Fitting a nanobody to a DUF2007 domain

How can a binder cover greasy helical side chains while satisfying the charges and backbone groups beside them? That is the problem posed by this site on a DUF2007 domain-containing protein from Chrysiogenaceae. All structures and binding effects here come from computation rather than measurement.

Target sequence: MLSFEGYELFQEYHDENTANLTMSLLRSADIDCKLEKAKFSAEPVNFAAMSRFNVYVRKGELETAEKIMQTHVSEE

Starting nanobody: EVQLQASGGGLVQAGGSLRLSCAASRSISDLKLMGWYRQAPGKQRELVASINSRGDTIYPDSVKGRFAISRDNAENTVYLQMNSLKPEDTAVYYCNTLDKGYDTFWGQGTQVTVSS

Numbering runs sequentially along each chain, not by an antibody scheme. Target residues are labelled as such, and all others are the nanobody's. Each variant is built on and compared with the reference, the best design so far, which is initially the starting nanobody.

Q: S50 in CDR2 grazes target L25. Y102 in CDR3 hydrogen-bonds to the backbone of target A29 and rests against target I31, T64 and I68. Would dropping S50D + Y102->R mean missing a better binder?

A: No, predicted binding declines sharply. The variant has no reliable placement on the target. Both mutations bring charge toward hydrophobic surface, and either could be responsible.

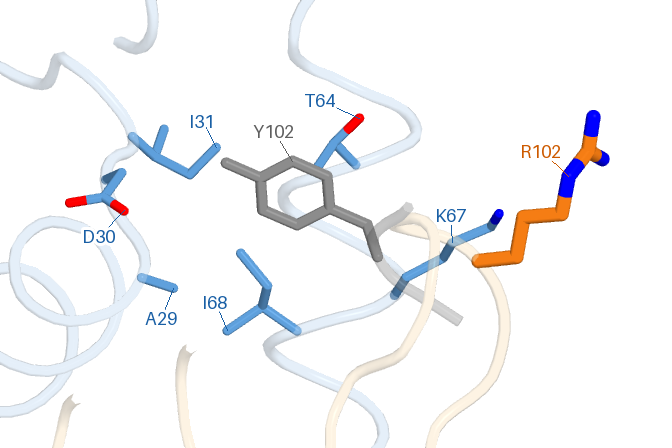
Y102->R, laid onto the reference pose near target A29, T64 and I68, with the old side chain gray, the new one orange and target residues blue. The close-ups each come from a single predicted structure, whose polar contacts are dashed; only those that persist from model to model count as bonds in the text.

Q: L98 in CDR3 lies against target I68. Is the predicted effect of L98->G on affinity positive, negative or null?

A: Strongly negative, and the docking becomes uncertain. Glycine probably leaves target I68 less covered and loosens the loop.

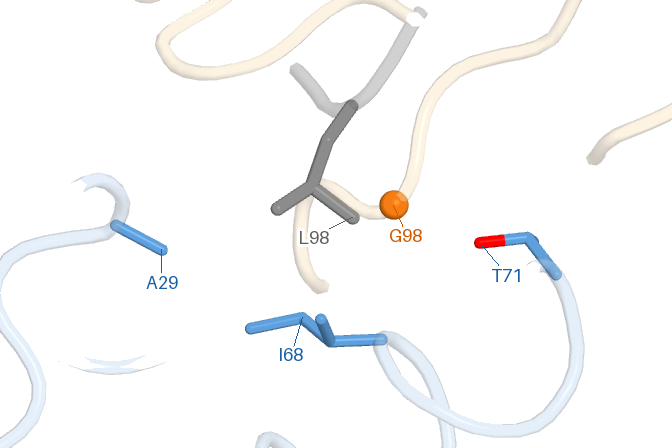
L98->G near target A29, I68 and T71.

Q: L33 in CDR1 brushes target L25, S28 and A29. N52 in CDR2 touches target S28 and hydrogen-bonds to its backbone. What does L33->G + N52->G do to affinity?

A: It greatly reduces predicted affinity, and no dependable pose emerges. Two glycines remove both a nonpolar side chain and a hydrogen-bonding amide, though their shares of the loss are unknown.

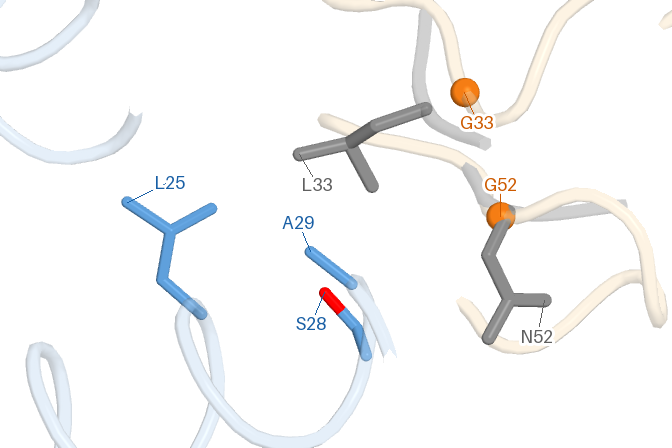
L33->G + N52->G, laid onto the reference pose by target L25, S28 and A29.

Q: K32 in CDR1 and R54 in CDR2 both form salt bridges with target D30. How does K32->H + R54->H look for binding?

A: Poor; predicted binding deteriorates and the pose is doubtful. Histidine is shorter and mostly uncharged at neutral pH, so the target's carboxylate probably loses both positive partners.

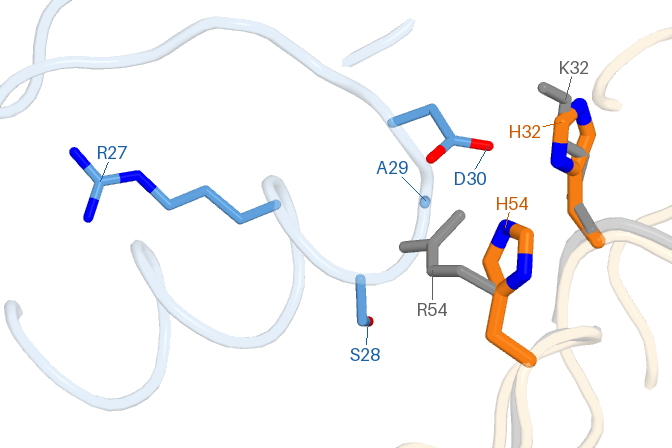
K32->H + R54->H around target S28, A29 and D30.

Q: L33 skims target L25, S28 and A29, while Y102 spans target A29, I31, T64 and I68. Does L33->M + Y102->T leave binding intact?

A: No, it badly impairs modelled binding, leaving no trustworthy arrangement. Threonine seems too short to replace tyrosine's ring and distant hydroxyl, but the methionine may also contribute.

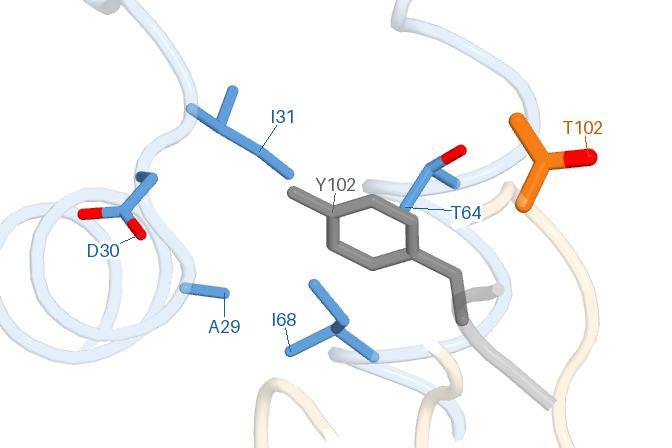
Y102->T near target A29, I31, T64 and I68.

Q: In CDR3, N96 just reaches target T71, and D103 forms a salt bridge with target K67. Could you tell me whether N96->D + D103->P improves affinity?

A: No, predicted affinity drops steeply, and the complex is poorly defined. Proline cannot keep the salt bridge and restricts the backbone, while the new aspartate may be awkwardly buried.

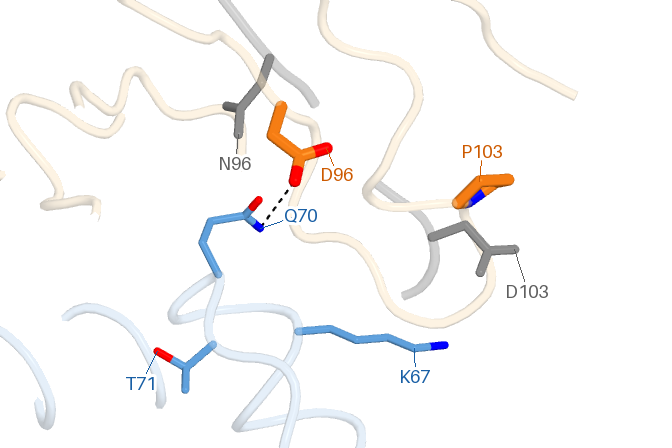
N96->D + D103->P near target K67, Q70 and T71.

Q: S50 makes only slight contact with target L25. Would dropping S50->E mean missing a better binder?

A: No, predicted binding declines, with no convincing pose. A longer, charged side chain beside a leucine probably gives up water without finding a partner.

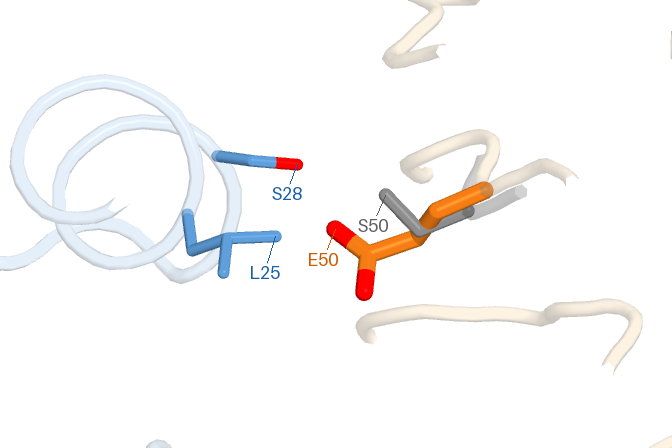
S50->E beside target L25 and S28.

Q: I58 in CDR2 sits against target S24 and L25. Is the predicted effect of I58->V positive, negative or null?

A: Positive, and this variant becomes the reference. V58 keeps the contact with target S24 but not that with target L25. The contacts do not explain the gain, though a slightly smaller branched side chain may seat more easily on the helix.

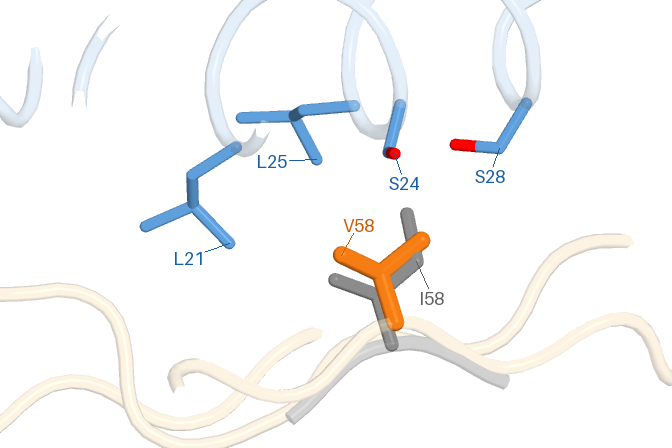
I58->V alongside target L21, S24, L25 and S28.

Q: K32 pairs with target D30. What does K32->R do to affinity?

A: It leaves predicted affinity about the same, so the reference keeps lysine. Arginine retains the salt bridge and adds contact with target A29, apparently to no net benefit.

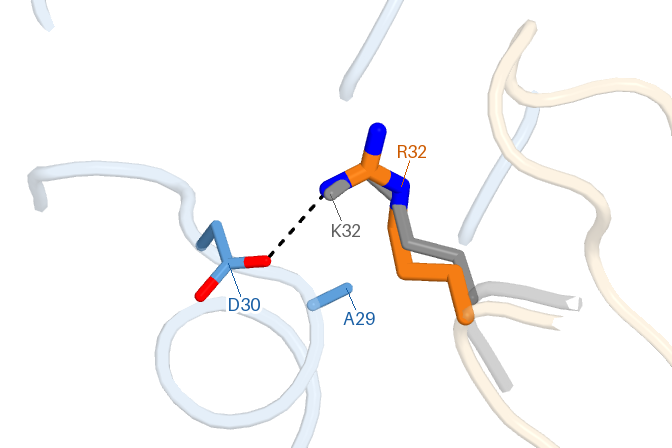
K32->R next to target A29 and D30.

Q: S50 lightly touches target L25 and S28, and R54 bridges to target D30. How does S50->G + R54->T look for binding?

A: Very poor; predicted binding falls away and the placement is unreliable. Threonine cannot supply arginine's charge, and glycine may also unsettle the strand beneath CDR2.

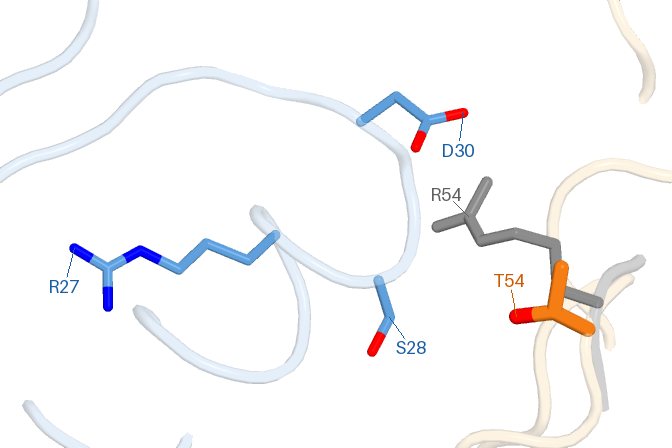
R54->T near target R27, S28 and D30.

Q: R54 pairs with target D30, and V58 leans on target S24. Does R54->E + V58->P leave binding intact?

A: No, it severely impairs predicted binding, and no clear pose results. Glutamate would repel the target's aspartate, and proline could distort the strand. Either may suffice.

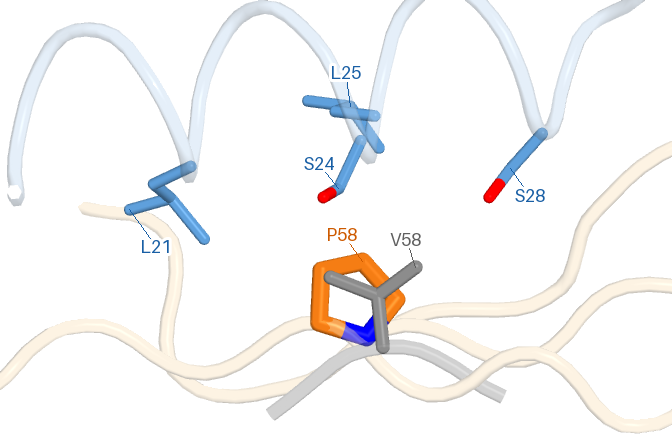
V58->P near target L21, S24, L25 and S28.

Q: G101 in CDR3 has no lasting contact with the target. Could you tell me whether G101->D improves affinity?

A: No, predicted affinity is steady, and the reference stands. The aspartate only grazes target K67, probably too loosely for the opposite charges to help much.

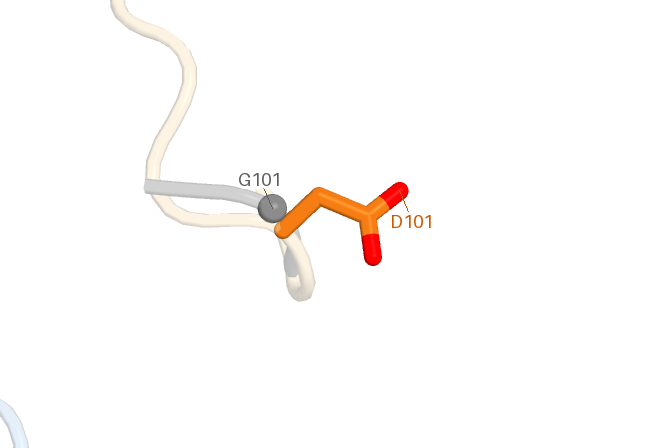
G101->D, with no target residue close enough to be drawn.

Q: G55 in CDR2 makes no regular target contact, and T104 in CDR3 now only brushes target K67 and Q70. Would dropping G55->D + T104->A mean missing a better binder?

A: Yes, it is predicted to bind better, and both mutations enter the reference. Neither new residue touches the target consistently, and Y102 loses its contact with target I31. These contacts leave the gain unexplained, and neither mutation can be credited alone.

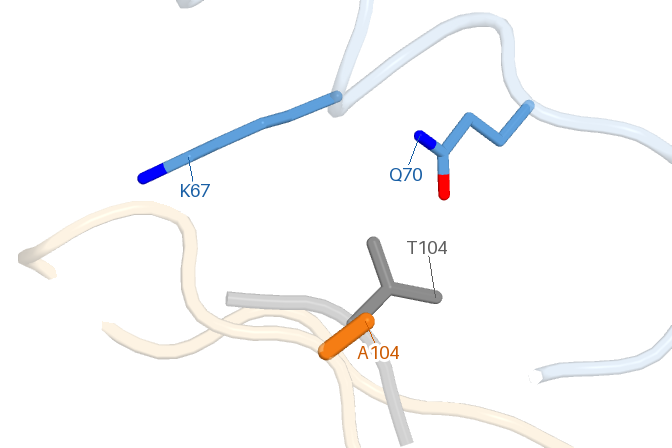
T104->A near target K67 and Q70.

Q: Y59 in CDR2 skims target L21. Y102 hydrogen-bonds to the backbone of target A29 and covers target T64 and I68. Is the predicted effect of Y59->W + Y102->E positive, negative or null?

A: Strongly negative. W59 still only skims target L21. E102 touches and hydrogen-bonds to target T64 and makes a backbone hydrogen bond with target K67, but gives up target A29 and I68. K32 trades its salt bridge for a hydrogen bond to the target A29 backbone, Y37 bonds to the target I68 backbone, and V58 reaches target L25. The new contacts probably cannot repay the lost ring and ion pair, though the tryptophan may share the blame.

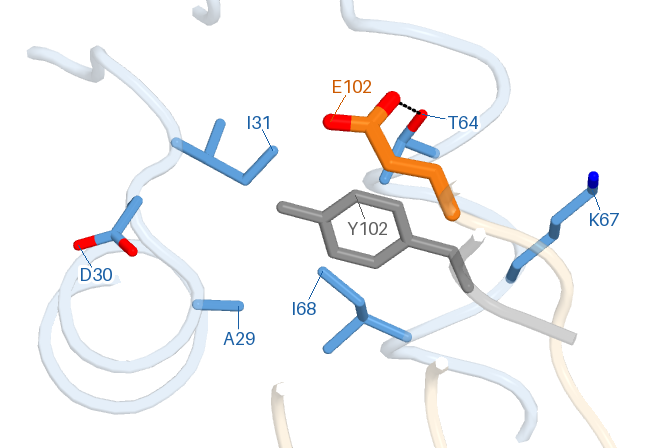
Y102->E among target A29, T64, K67 and I68.

Q: In the present reference, K32 touches target A29 as well as pairing with target D30. What does K32->R do to affinity here?

A: It reduces predicted affinity. Arginine keeps both contacts and Y102 regains target I31, so the contacts offer no explanation. A swap that is neutral in one background can evidently carry a cost in another.

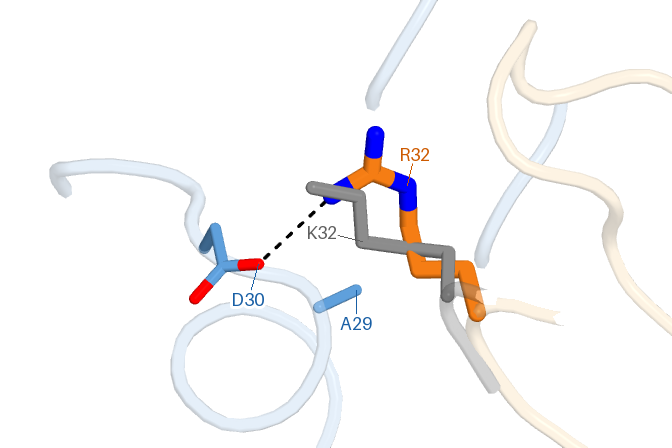
K32->R beside target A29 and D30.

Q: L33 lightly meets target L25, S28, A29 and I68. Y102 bonds to the target A29 backbone and lies over target T64 and I68. How does L33->P + Y102->L look for binding?

A: Very poor in the prediction, with no settled pose. Leucine is hydrophobic but lacks tyrosine's hydroxyl and flat ring, while proline may deform CDR1. The two effects cannot be separated.

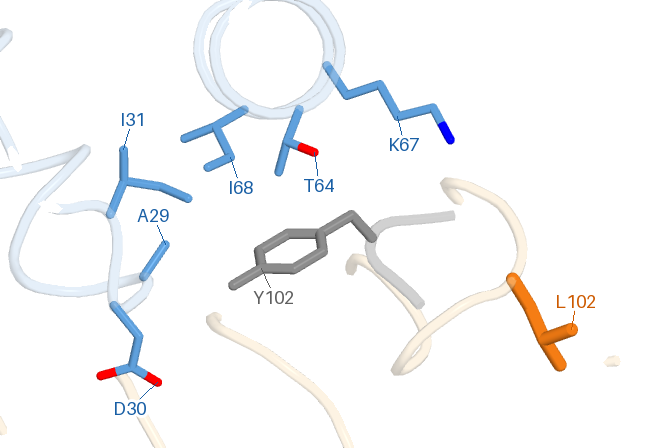
Y102->L, laid onto the reference pose near target A29, T64 and I68.

Q: Y59 has only glancing contact with target L21. Does Y59->P leave binding intact?

A: No, it impairs predicted binding. P59 settles against target L21, but neighbouring P60 loses that contact. Y37, V58 and L98 gain contacts with target H72, L25 and T71, respectively. More contacts need not mean a better design, and losing the tyrosine may disturb the nanobody's own packing.

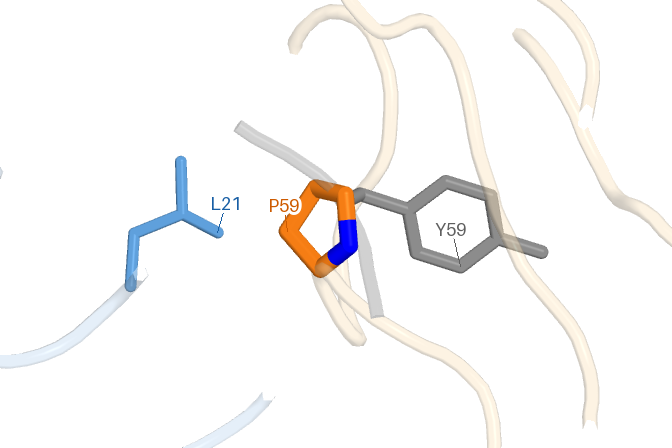
Y59->P beside target L21.

Q: L98 rests on target I68, and G101 now just reaches target K67. Could you tell me whether L98->Y + G101->D improves affinity?

A: Yes, predicted affinity improves, and both mutations join the reference. Y98 still covers target I68 and adds hydrogen bonds to target Q70 and the backbones of target K67 and I68. D101 merely grazes target K67. Since G101->D alone is neutral in an earlier background, tyrosine is the likelier source, combining nonpolar cover with polar bonding, although it is never tested alone.

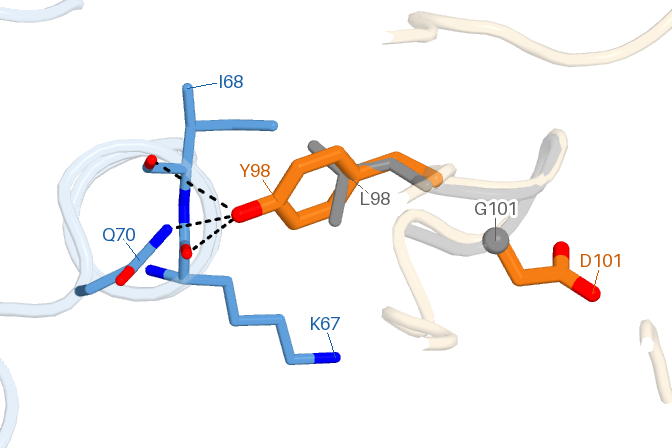
L98->Y + G101->D by target K67, I68 and Q70.

Q: L33 now sits against target I68. Would dropping L33->Y mean missing a better binder?

A: No, predicted binding declines sharply. Y33 leaves target I68 and only brushes target L25 and S28. N52 gains contact with target S28, but K32 loses target A29 and its salt bridge to target D30, and P60 loses target L21. The ring probably fits badly here and shifts the wider interface.

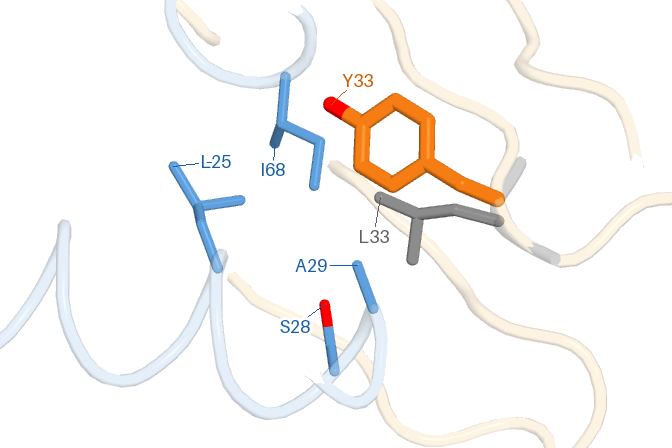
L33->Y among target L25, S28, A29 and I68.

The best design overall carries G55->D + I58->V + L98->Y + G101->D + T104->A. It is predicted to bind far better than the starting nanobody, with moderate confidence in its modelled interface.

Final sequence: EVQLQASGGGLVQAGGSLRLSCAASRSISDLKLMGWYRQAPGKQRELVASINSRDDTVYPDSVKGRFAISRDNAENTVYLQMNSLKPEDTAVYYCNTYDKDYDAFWGQGTQVTVSS

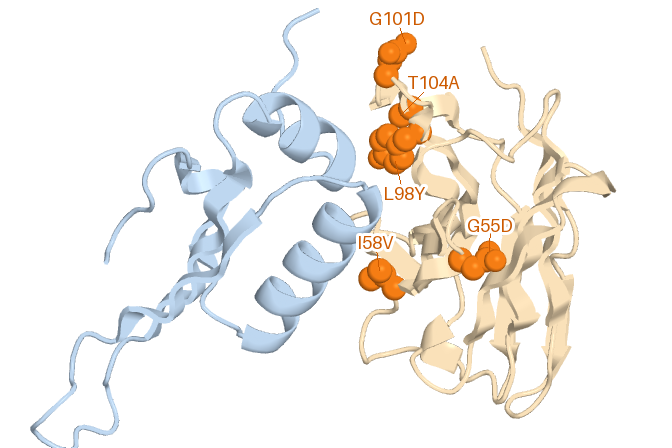
The final complex, with the target pale blue, the nanobody pale orange and side chains that differ from the start as orange spheres.

The predictions favor covering target I68 with L33, Y98 and Y102. Position 33 suits leucine, and tyrosine there is costly. Position 98 appears to need bulk, preferably with a hydrogen-bonding tip, and fares badly as glycine. Tyrosine at 102 joins nonpolar contact to a bond with the target A29 backbone. Every replacement there accompanies a large predicted loss, though always alongside another mutation.

Around this patch, the predictions favor keeping K32 and R54 opposite target D30, D103 opposite target K67, and N52 at the target S28 backbone, although the evidence comes largely from paired mutations. Arginine is no improvement on lysine at 32. Along target S24 and L25, they favor a compact valine at 58 and retaining the small, neutral serine at 50. The framework contributes too, with untested contacts from L47 to target L25, P60 to target L21, D61 to target N17, and Y37, R45 and W106 to target Q70.

The modelled results argue against acids at 50, loss of positive charge near target D30, and glycines or prolines in place of the contacting side chains tested.